# Tuning an antibody Fv against a DUF6471 domain

The starting design is an antibody Fv that sits across the end of an acidic helix, and the loop that follows it, on a DUF6471 domain-containing protein from Erythrobacteraceae.

Target sequence: MANDEKVWEALAKNTLRAAMMQRGVSYAVLAERLEEIGVRDNEVNLRNKVARGRFTAVFLMQCLKALDAEWIHIPGSLDEATGKQGAQHLAKKSRTPD

Starting design: VH: EVKLEESGGGLVQPGGSMKLSCVASGFSVFFGINNWVRQSPEKGLDWVAEIAQQGDNLVTHYAESVKGRFTISRDDSKNSVYLQMNNLRPEDTGIYYCTPMYKFIIYWGQGTLVTVSA VL: DVVMTQTPLSLPVSLGDQASISCRSSQSLSRSGSPERLHWFLQKPGQSPKLLIYKVSNRASGVPERFSGSGSGTDFTLKISRVEAEDLGVYFCSQDLGYELTFGGGTKLEIK

A model of the two together, with the target as the first chain:
Amino acid sequence: MANDEKVWEALAKNTLRAAMMQRGVSYAVLAERLEEIGVRDNEVNLRNKVARGRFTAVFLMQCLKALDAEWIHIPGSLDEATGKQGAQHLAKKSRTPD
Amino acid sequence: EVKLEESGGGLVQPGGSMKLSCVASGFSVFFGINNWVRQSPEKGLDWVAEIAQQGDNLVTHYAESVKGRFTISRDDSKNSVYLQMNNLRPEDTGIYYCTPMYKFIIYWGQGTLVTVSA
Amino acid sequence: DVVMTQTPLSLPVSLGDQASISCRSSQSLSRSGSPERLHWFLQKPGQSPKLLIYKVSNRASGVPERFSGSGSGTDFTLKISRVEAEDLGVYFCSQDLGYELTFGGGTKLEIK
Repeated sequence: MANDEKVWEALAKNTLRAAMMQRGVSYAVLAERLEEIGVRDNEVNLRNKVARGRFTAVFLMQCLKALDAEWIHIPGSLDEATGKQGAQHLAKKSRTPD
Repeated sequence: EVKLEESGGGLVQPGGSMKLSCVASGFSVFFGINNWVRQSPEKGLDWVAEIAQQGDNLVTHYAESVKGRFTISRDDSKNSVYLQMNNLRPEDTGIYYCTPMYKFIIYWGQGTLVTVSA
Repeated sequence: DVVMTQTPLSLPVSLGDQASISCRSSQSLSRSGSPERLHWFLQKPGQSPKLLIYKVSNRASGVPERFSGSGSGTDFTLKISRVEAEDLGVYFCSQDLGYELTFGGGTKLEIK
């Protein structure tokens, strides 16, 4: 029951964190970029919200626009709900076509 | 070019109410962190309130001196920010500026004078 | 709740002098990966404030090169290398690290 939700939460978290890592953007810089588009947040709150993996689609879109991301990679496989860390297979980067 | 027009100021008795308006052009208030700041000889520049996005919500913050009496709001269709002021006190007297932050630039209108006196 | 303290309160100068204005914050404004959110405004007589310097050292559009900003942490400085008549007025520093904009008390730049 809770394990199924944790897998999806981990996917959401890891997808957004990978987009940040691919662009070398810290939570402090992400907060600053969000403010450029009128969105209030701060490093601590962003880190906590991303870590939970329960953020809204609106928040995700705001973050992706702040990252100037036109393209995101969604992992092709999910780890079994046994506690495996799946962050390493999110590292396969695909840049936007342009 | 960013332009801001404040209006709605005037003379009001203590305990009265007043609504200030700020109409913006040259950017959308949707993308701003929108503030009111006031200026008086006694207190200098004094932040009043903010309205901004946070996630899929609008959030507001107020200076302690105005909390519970003032309400900031915005209307994206009119590209406007408002400040509803209730239970006004003489210390609320000053020039009120609409001061959006857009792309880290803090813009200032010309201000609208609010005088609270008997 | 960040208090901004400016010195001096009044700065009499002759035209052509160098001027220096200090701004100190009650808390460090240091940020990871970004310049501090410390700004300078000039209010000329009868006008609203206008942005002069943002994020410590960046000149706003149209601001002459004789204006420069520097500093870090809690201590910041605005310098005017050669004061001109159009530079007279009240200078304010401000910070906006949180949601609350707080301002220094102002420094009046005036002719001796």

Binder residues carry HC (heavy chain) or LC (light chain), while unprefixed residues belong to the target. Numbering runs sequentially along each chain. Every structure and outcome here comes from computer prediction, and none from experiment.

HC Phe31 and HC Ile33 cover the end of the helix, while HC Gln53 forms backbone hydrogen bonds with Gly38 and Arg40 in the loop. Salt bridges join HC Glu50 to Arg40, LC Arg37 to Glu35, and LC Lys55 to Glu32. This design is the first parent sequence.

## HC E50D and HC F104L

HC E50D with HC F104L is predicted to be tolerated, with no clear gain. The shorter HC Asp50 still forms the salt bridge with Arg40, though it no longer lies against that side chain. HC Leu104 keeps the phenylalanine's contact with Glu36 but loses Glu32. Neither lost contact seems essential, and the parent sequence stays.

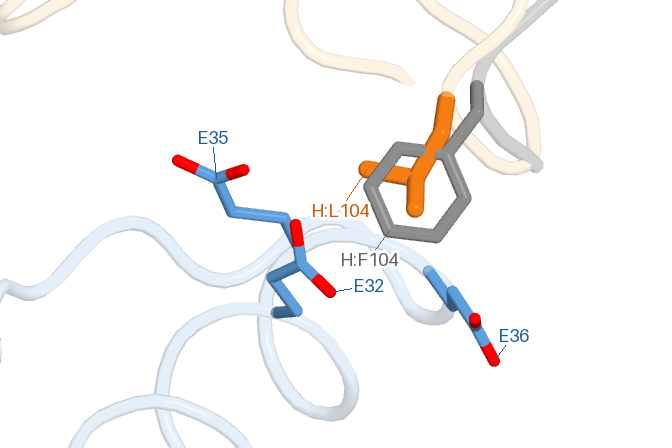
HC F104L near Glu32, Glu35 and Glu36, with the old side chain in gray, the new one in orange and target residues in blue. Only one of the repeated predictions is pictured each time, with dashes for its possible hydrogen bonds; the description keeps to bonds found in a majority of the models.

## HC G32A and HC M101K

Combining HC G32A and HC M101K is expected to give a stronger binder. HC Met101 only grazed Arg40, whereas the lysine lies along Glu35 and forms a salt bridge with it. HC Ala32, like the glycine, just brushes Gly38. Elsewhere, HC Gln54 and HC Val59 gain contacts with Arg40.

Charge pairing with the acidic helix plausibly outweighs the lysine's closeness to positive Arg40, although the mutations are not tested separately. Both enter the parent sequence.

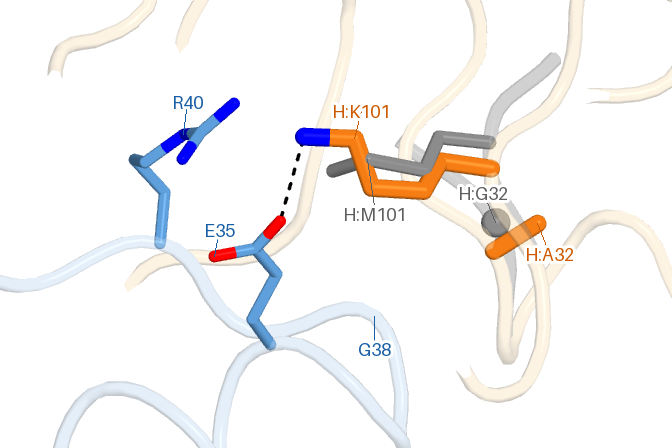
HC M101K and HC G32A with Glu35, Gly38 and Arg40.

## HC A52M, HC F104N and LC D96Y

Together, HC A52M, HC F104N and LC D96Y are predicted to be highly damaging. Locally, each looks reasonable: HC Met52 presses against Arg40, HC Asn104 hydrogen-bonds to Glu36, and LC Tyr96 trades an unfavorable charge near Glu35 for a hydrogen bond to Arg40. However, HC Gln54 and HC Val59 lose their hold on Arg40. Added bulk may be crowding the arginine, and the design is dropped.

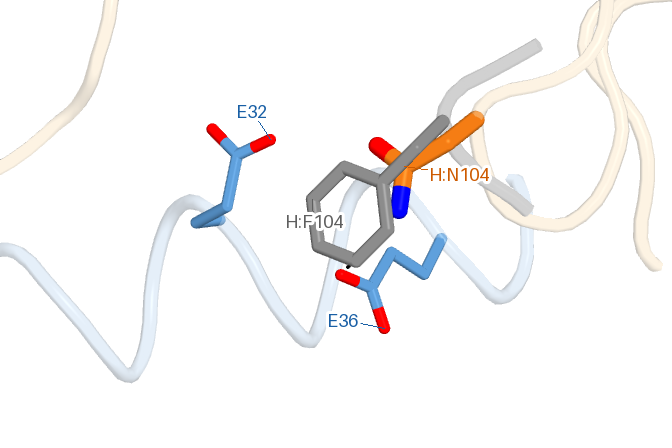
HC F104N beside Glu32 and Glu36.

## HC I33Q, HC V59Y and LC S32N

The design carrying HC I33Q, HC V59Y and LC S32N is expected to be a much weaker binder and is discarded. HC Ile33 spanned Glu35, Gly38 and Arg40, but the glutamine engages only Glu35, including a hydrogen bond to its backbone. HC Tyr59 still touches Arg40, and LC position 32 has no consistent contact either way. Losing the isoleucine's broad nonpolar surface is a likely cause.

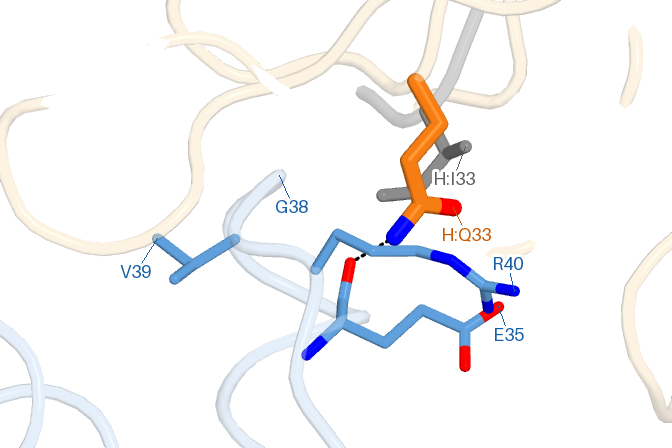
HC I33Q with Glu35, Gly38, Val39 and Arg40.

## HC F30S and HC E50K

Pairing HC F30S with HC E50K is predicted to be severely damaging. The Fv cannot be placed reliably on the target, so its new contacts are unknown. HC Phe30 only skimmed Ile37 and Gly38, while HC Glu50 formed a salt bridge with Arg40. Putting a positive charge there probably turns attraction into repulsion. Neither mutation is kept.

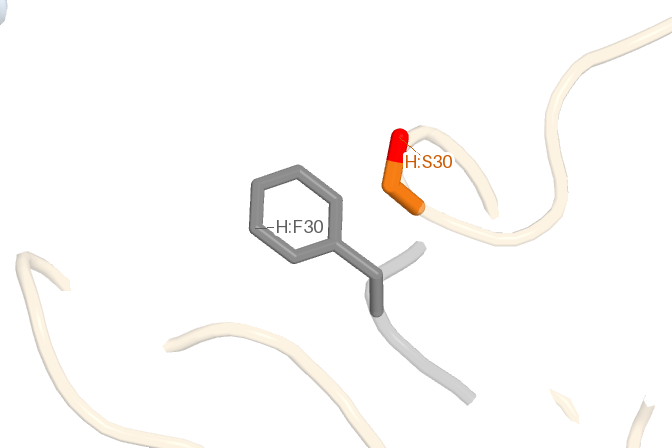
HC F30S, with no target residue near enough to be drawn.

## HC Q54N and LC S34V

With HC Q54N and LC S34V, the Fv is expected to be a stronger binder. HC Asn54, one carbon shorter than glutamine, keeps the hydrogen bond to the Arg40 backbone and adds others to Asp41 and Lys49. LC Val34 nestles against Ala28, Val29 and Glu32, where the serine made only glancing contact.

An amide suits a site with both donors and acceptors, and valine suits a small nonpolar patch, so either could contribute. This becomes the parent sequence.

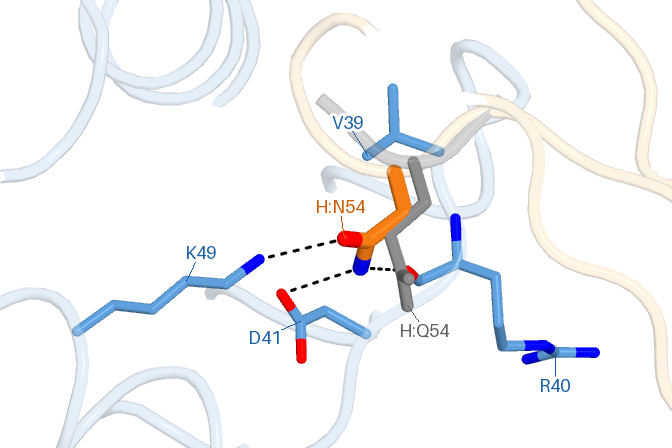
HC Q54N among Val39, Arg40, Asp41 and Lys49.

## HC N54L and HC D56K

HC N54L plus HC D56K is predicted to be very damaging. Leucine resembles asparagine in size, but its side chain cannot hydrogen-bond, and a simple contact with Asp41 replaces the bonds to Arg40, Asp41 and Lys49. HC Lys56 rests on Val58 just as the aspartate did. The lost polar network is the more evident explanation, and the parent sequence stands.

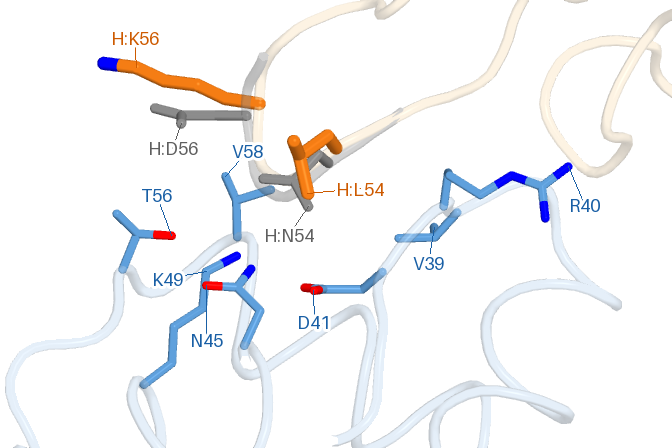
HC N54L and HC D56K with nearby target residues, including Arg40, Asp41, Lys49 and Val58.

## HC F31Y and HC F104G

Predicted binding hardly changes with HC F31Y and HC F104G, so they are not adopted. HC Tyr31 reproduces the ring contact with Ile37 and the backbone bond to Gly38. HC Gly104 gives up nearly all the phenylalanine's contact with Glu32, Glu35 and Glu36, suggesting that this ring adds little against the acidic surface.

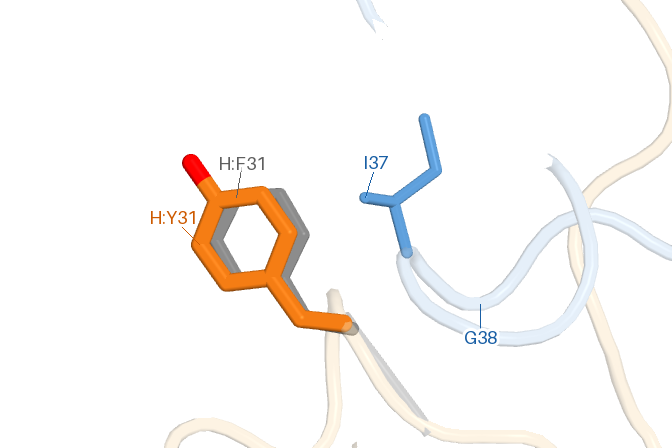
HC F31Y next to Ile37 and Gly38.

## HC Q53F and LC G98R

A much weaker binder is expected from HC Q53F with LC G98R. HC Gln53 made hydrogen bonds to Ile37, Gly38, Arg40 and Gln62, and phenylalanine retains only the backbone bond to Arg40. Neighboring HC Asn54 also loses its bonds to Arg40 and Asp41. LC Arg98, like the glycine, scarcely reaches Arg40. The ring probably disrupts the close fit between the two loops, and the pair is dropped.

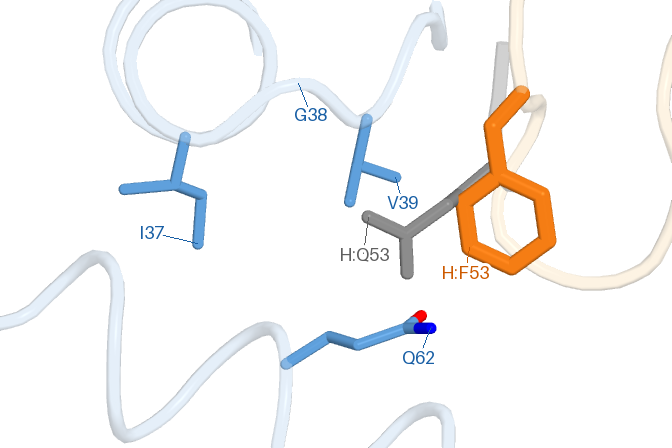
HC Q53F with Ile37, Gly38, Val39 and Gln62.

## HC I33S, LC S32T and LC R37K

The trio HC I33S, LC S32T and LC R37K is predicted to be strongly damaging and is set aside. HC Ser33 offers a hydrogen bond to Arg40 in place of the isoleucine's broad contact. LC Arg37 bridged both Glu32 and Glu35, while the lysine pairs only with Glu35 and sits near Arg40's like charge. LC position 32 remains at the fringe of Ala28. Lost packing and lost charge pairing could both matter.

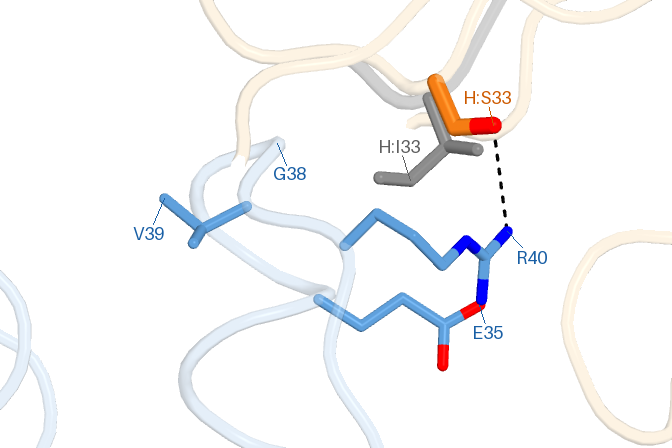
HC I33S with Glu35, Gly38, Val39 and Arg40.

## HC V29I, HC D56P and HC F104G

HC V29I, HC D56P and HC F104G are together predicted to be advantageous. HC Pro56 extends the aspartate's contact with Val58 to include Thr56. Its nonpolar ring suits those neighbors and may also stiffen the binder's loop. HC position 29 makes no consistent contact before or after, and HC Gly104 again largely lets go of the helix. Proline is the likeliest contributor, though it is not isolated. All three join the parent sequence.

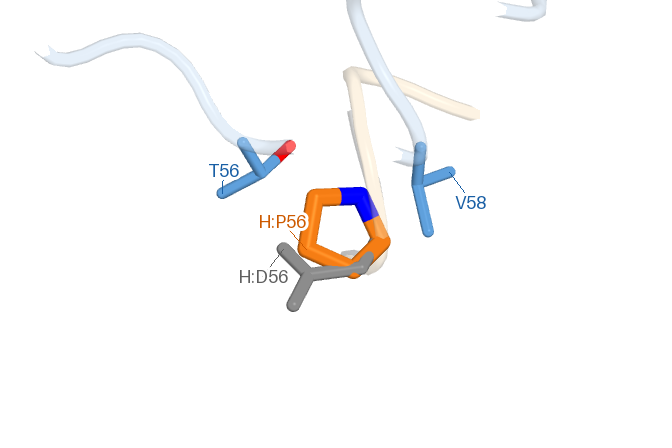
HC D56P beside Thr56 and Val58.

## HC N54S and LC G33S

Introducing HC N54S and LC G33S is expected to make a weaker binder. HC Ser54 is polar but apparently too short to keep the asparagine's bonds to Arg40, Asp41 and Lys49. LC Ser33 gains a hydrogen bond to Ser26, where glycine only brushed Val29, but that does not seem to compensate. The parent sequence is retained.

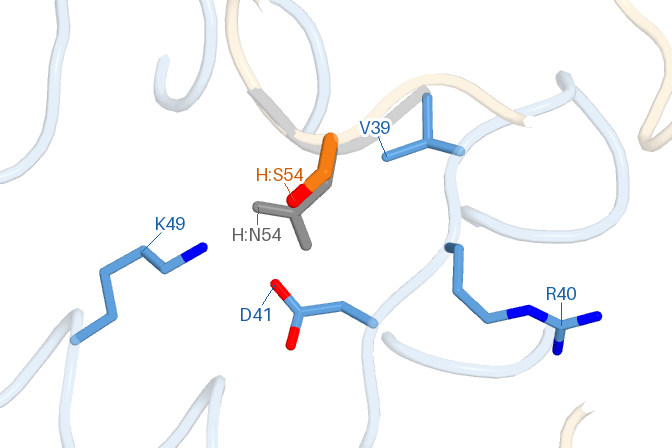
HC N54S with Val39, Arg40, Asp41 and Lys49.

## LC G33D and LC L97M

LC G33D with LC L97M is predicted to be tolerated but is not carried forward. LC Asp33 also hydrogen-bonds to Ser26, and LC position 97 stays without a regular target contact. The extra bond at this edge appears to be worth little.

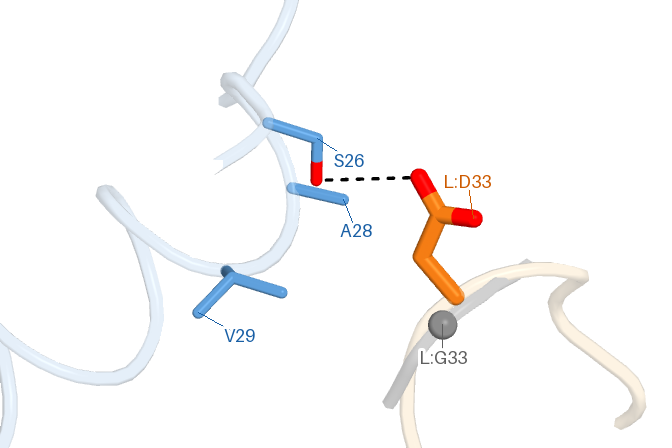
LC G33D near Ser26, Ala28 and Val29.

## HC N57D, LC G33D and LC G98D

Adding three aspartates through HC N57D, LC G33D and LC G98D leaves predicted binding about level. The bond to Ser26 returns, but HC Asp57 finds no consistent partner, and LC Asp98 only skirts Arg40 without forming a salt bridge. The parent sequence is unchanged.

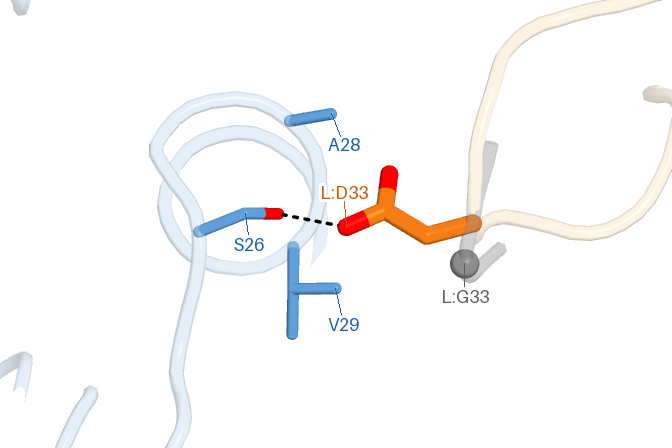
LC G33D in this design, with Ser26, Ala28 and Val29.

## LC S32M and LC Y99V

The combination of LC S32M and LC Y99V is predicted to be tolerated, without earning a place in the parent sequence. LC Val99 makes fuller contact with Arg40 than the tyrosine did, while LC Met32 remains marginal to Ala28. The contacts do not explain why the closer fit brings no gain.

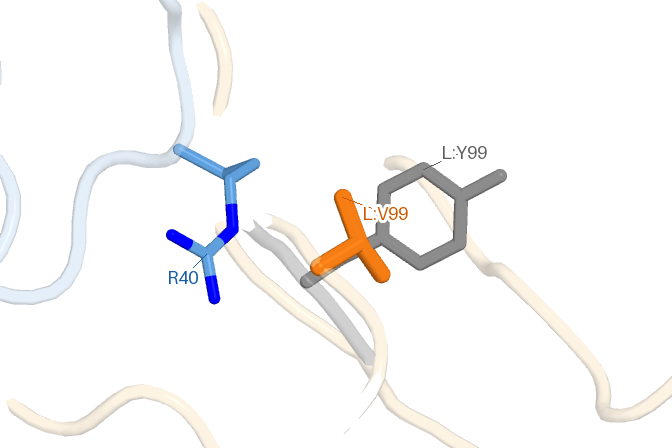
LC Y99V next to Arg40.

## HC E50Q and HC A52L

HC E50Q with HC A52L is expected to yield a far weaker binder. Neutral HC Gln50 loses the salt bridge to Arg40, and HC Leu52 pushes against that arginine where alanine hardly reached it. The bonds from HC Gln53 to Gln62 and from HC Asn54 to Lys49 also disappear. Missing charge, crowding or both may be responsible, and the design is dropped.

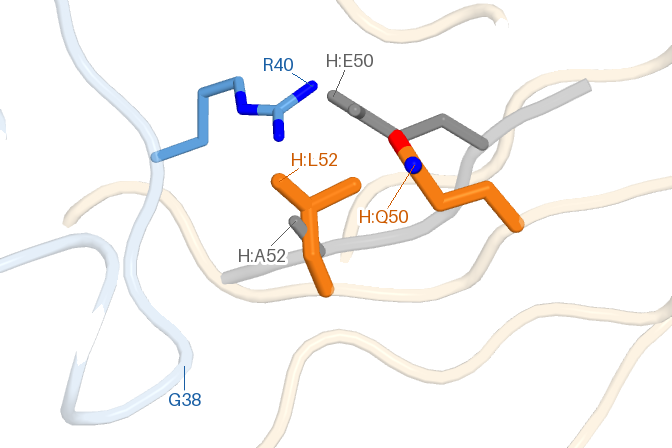
HC A52L and HC E50Q with Gly38 and Arg40.

## LC G98D and LC Y99V

Bringing LC G98D and LC Y99V together is predicted to be neutral. The valine again leans on Arg40, and the aspartate again forms no salt bridge, suggesting that proximity to an opposite charge is not enough. The parent sequence stays.

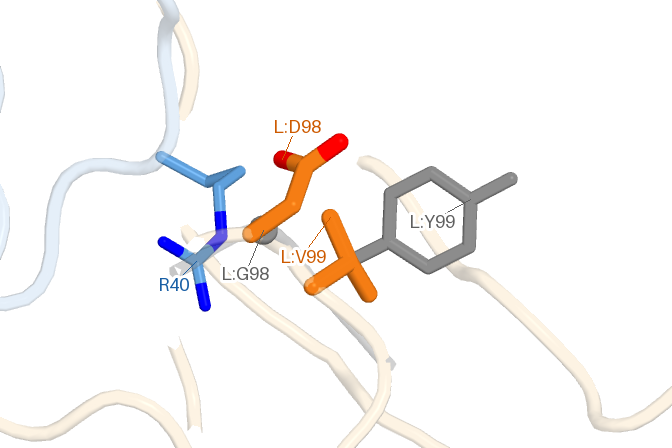
LC Y99V and LC G98D around Arg40.

## What this target wants from a binder

The best design overall carries HC V29I, G32A, Q54N, D56P, M101K and F104G, plus LC S34V. It is expected to be a much stronger binder than the starting design, and its interface is modelled with confidence.

Final design: VH: EVKLEESGGGLVQPGGSMKLSCVASGFSIFFAINNWVRQSPEKGLDWVAEIAQNGPNLVTHYAESVKGRFTISRDDSKNSVYLQMNNLRPEDTGIYYCTPKYKGIIYWGQGTLVTVSA VL: DVVMTQTPLSLPVSLGDQASISCRSSQSLSRSGVPERLHWFLQKPGQSPKLLIYKVSNRASGVPERFSGSGSGTDFTLKISRVEAEDLGVYFCSQDLGYELTFGGGTKLEIK

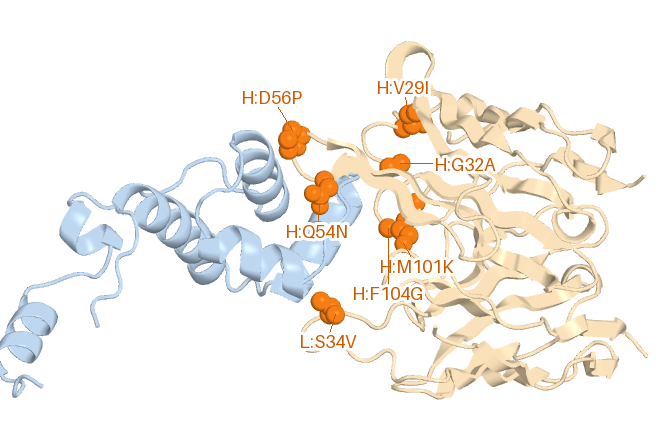
The whole final complex, with the target in pale blue, the binder in pale orange and side chains that differ from the start as orange spheres.

Along the target's loop, the predictions favor precise hydrogen bonding: glutamine at HC 53 and asparagine at HC 54, engaging the backbone along with Asp41, Lys49 and Gln62. They also favor complementary charges, with an acid at HC 50 facing Arg40, and HC Lys101, LC Arg37 and LC Lys55 facing the acidic pair Glu32 and Glu35.

Nonpolar contacts complete the preferred interface: an aromatic ring at HC 31 on Ile37, isoleucine at HC 33 across the helix end, proline at HC 56 on Thr56 and Val58, and valine at LC 34 on Ala28 and Val29. HC 104 needs no large side chain.

Because mutations came in groups, individual effects remain inferences. Even so, the predictions argue against removing the negative charge at HC 50, enlarging HC Ala52, making HC 33 polar, or replacing the amides at HC 53 and HC 54.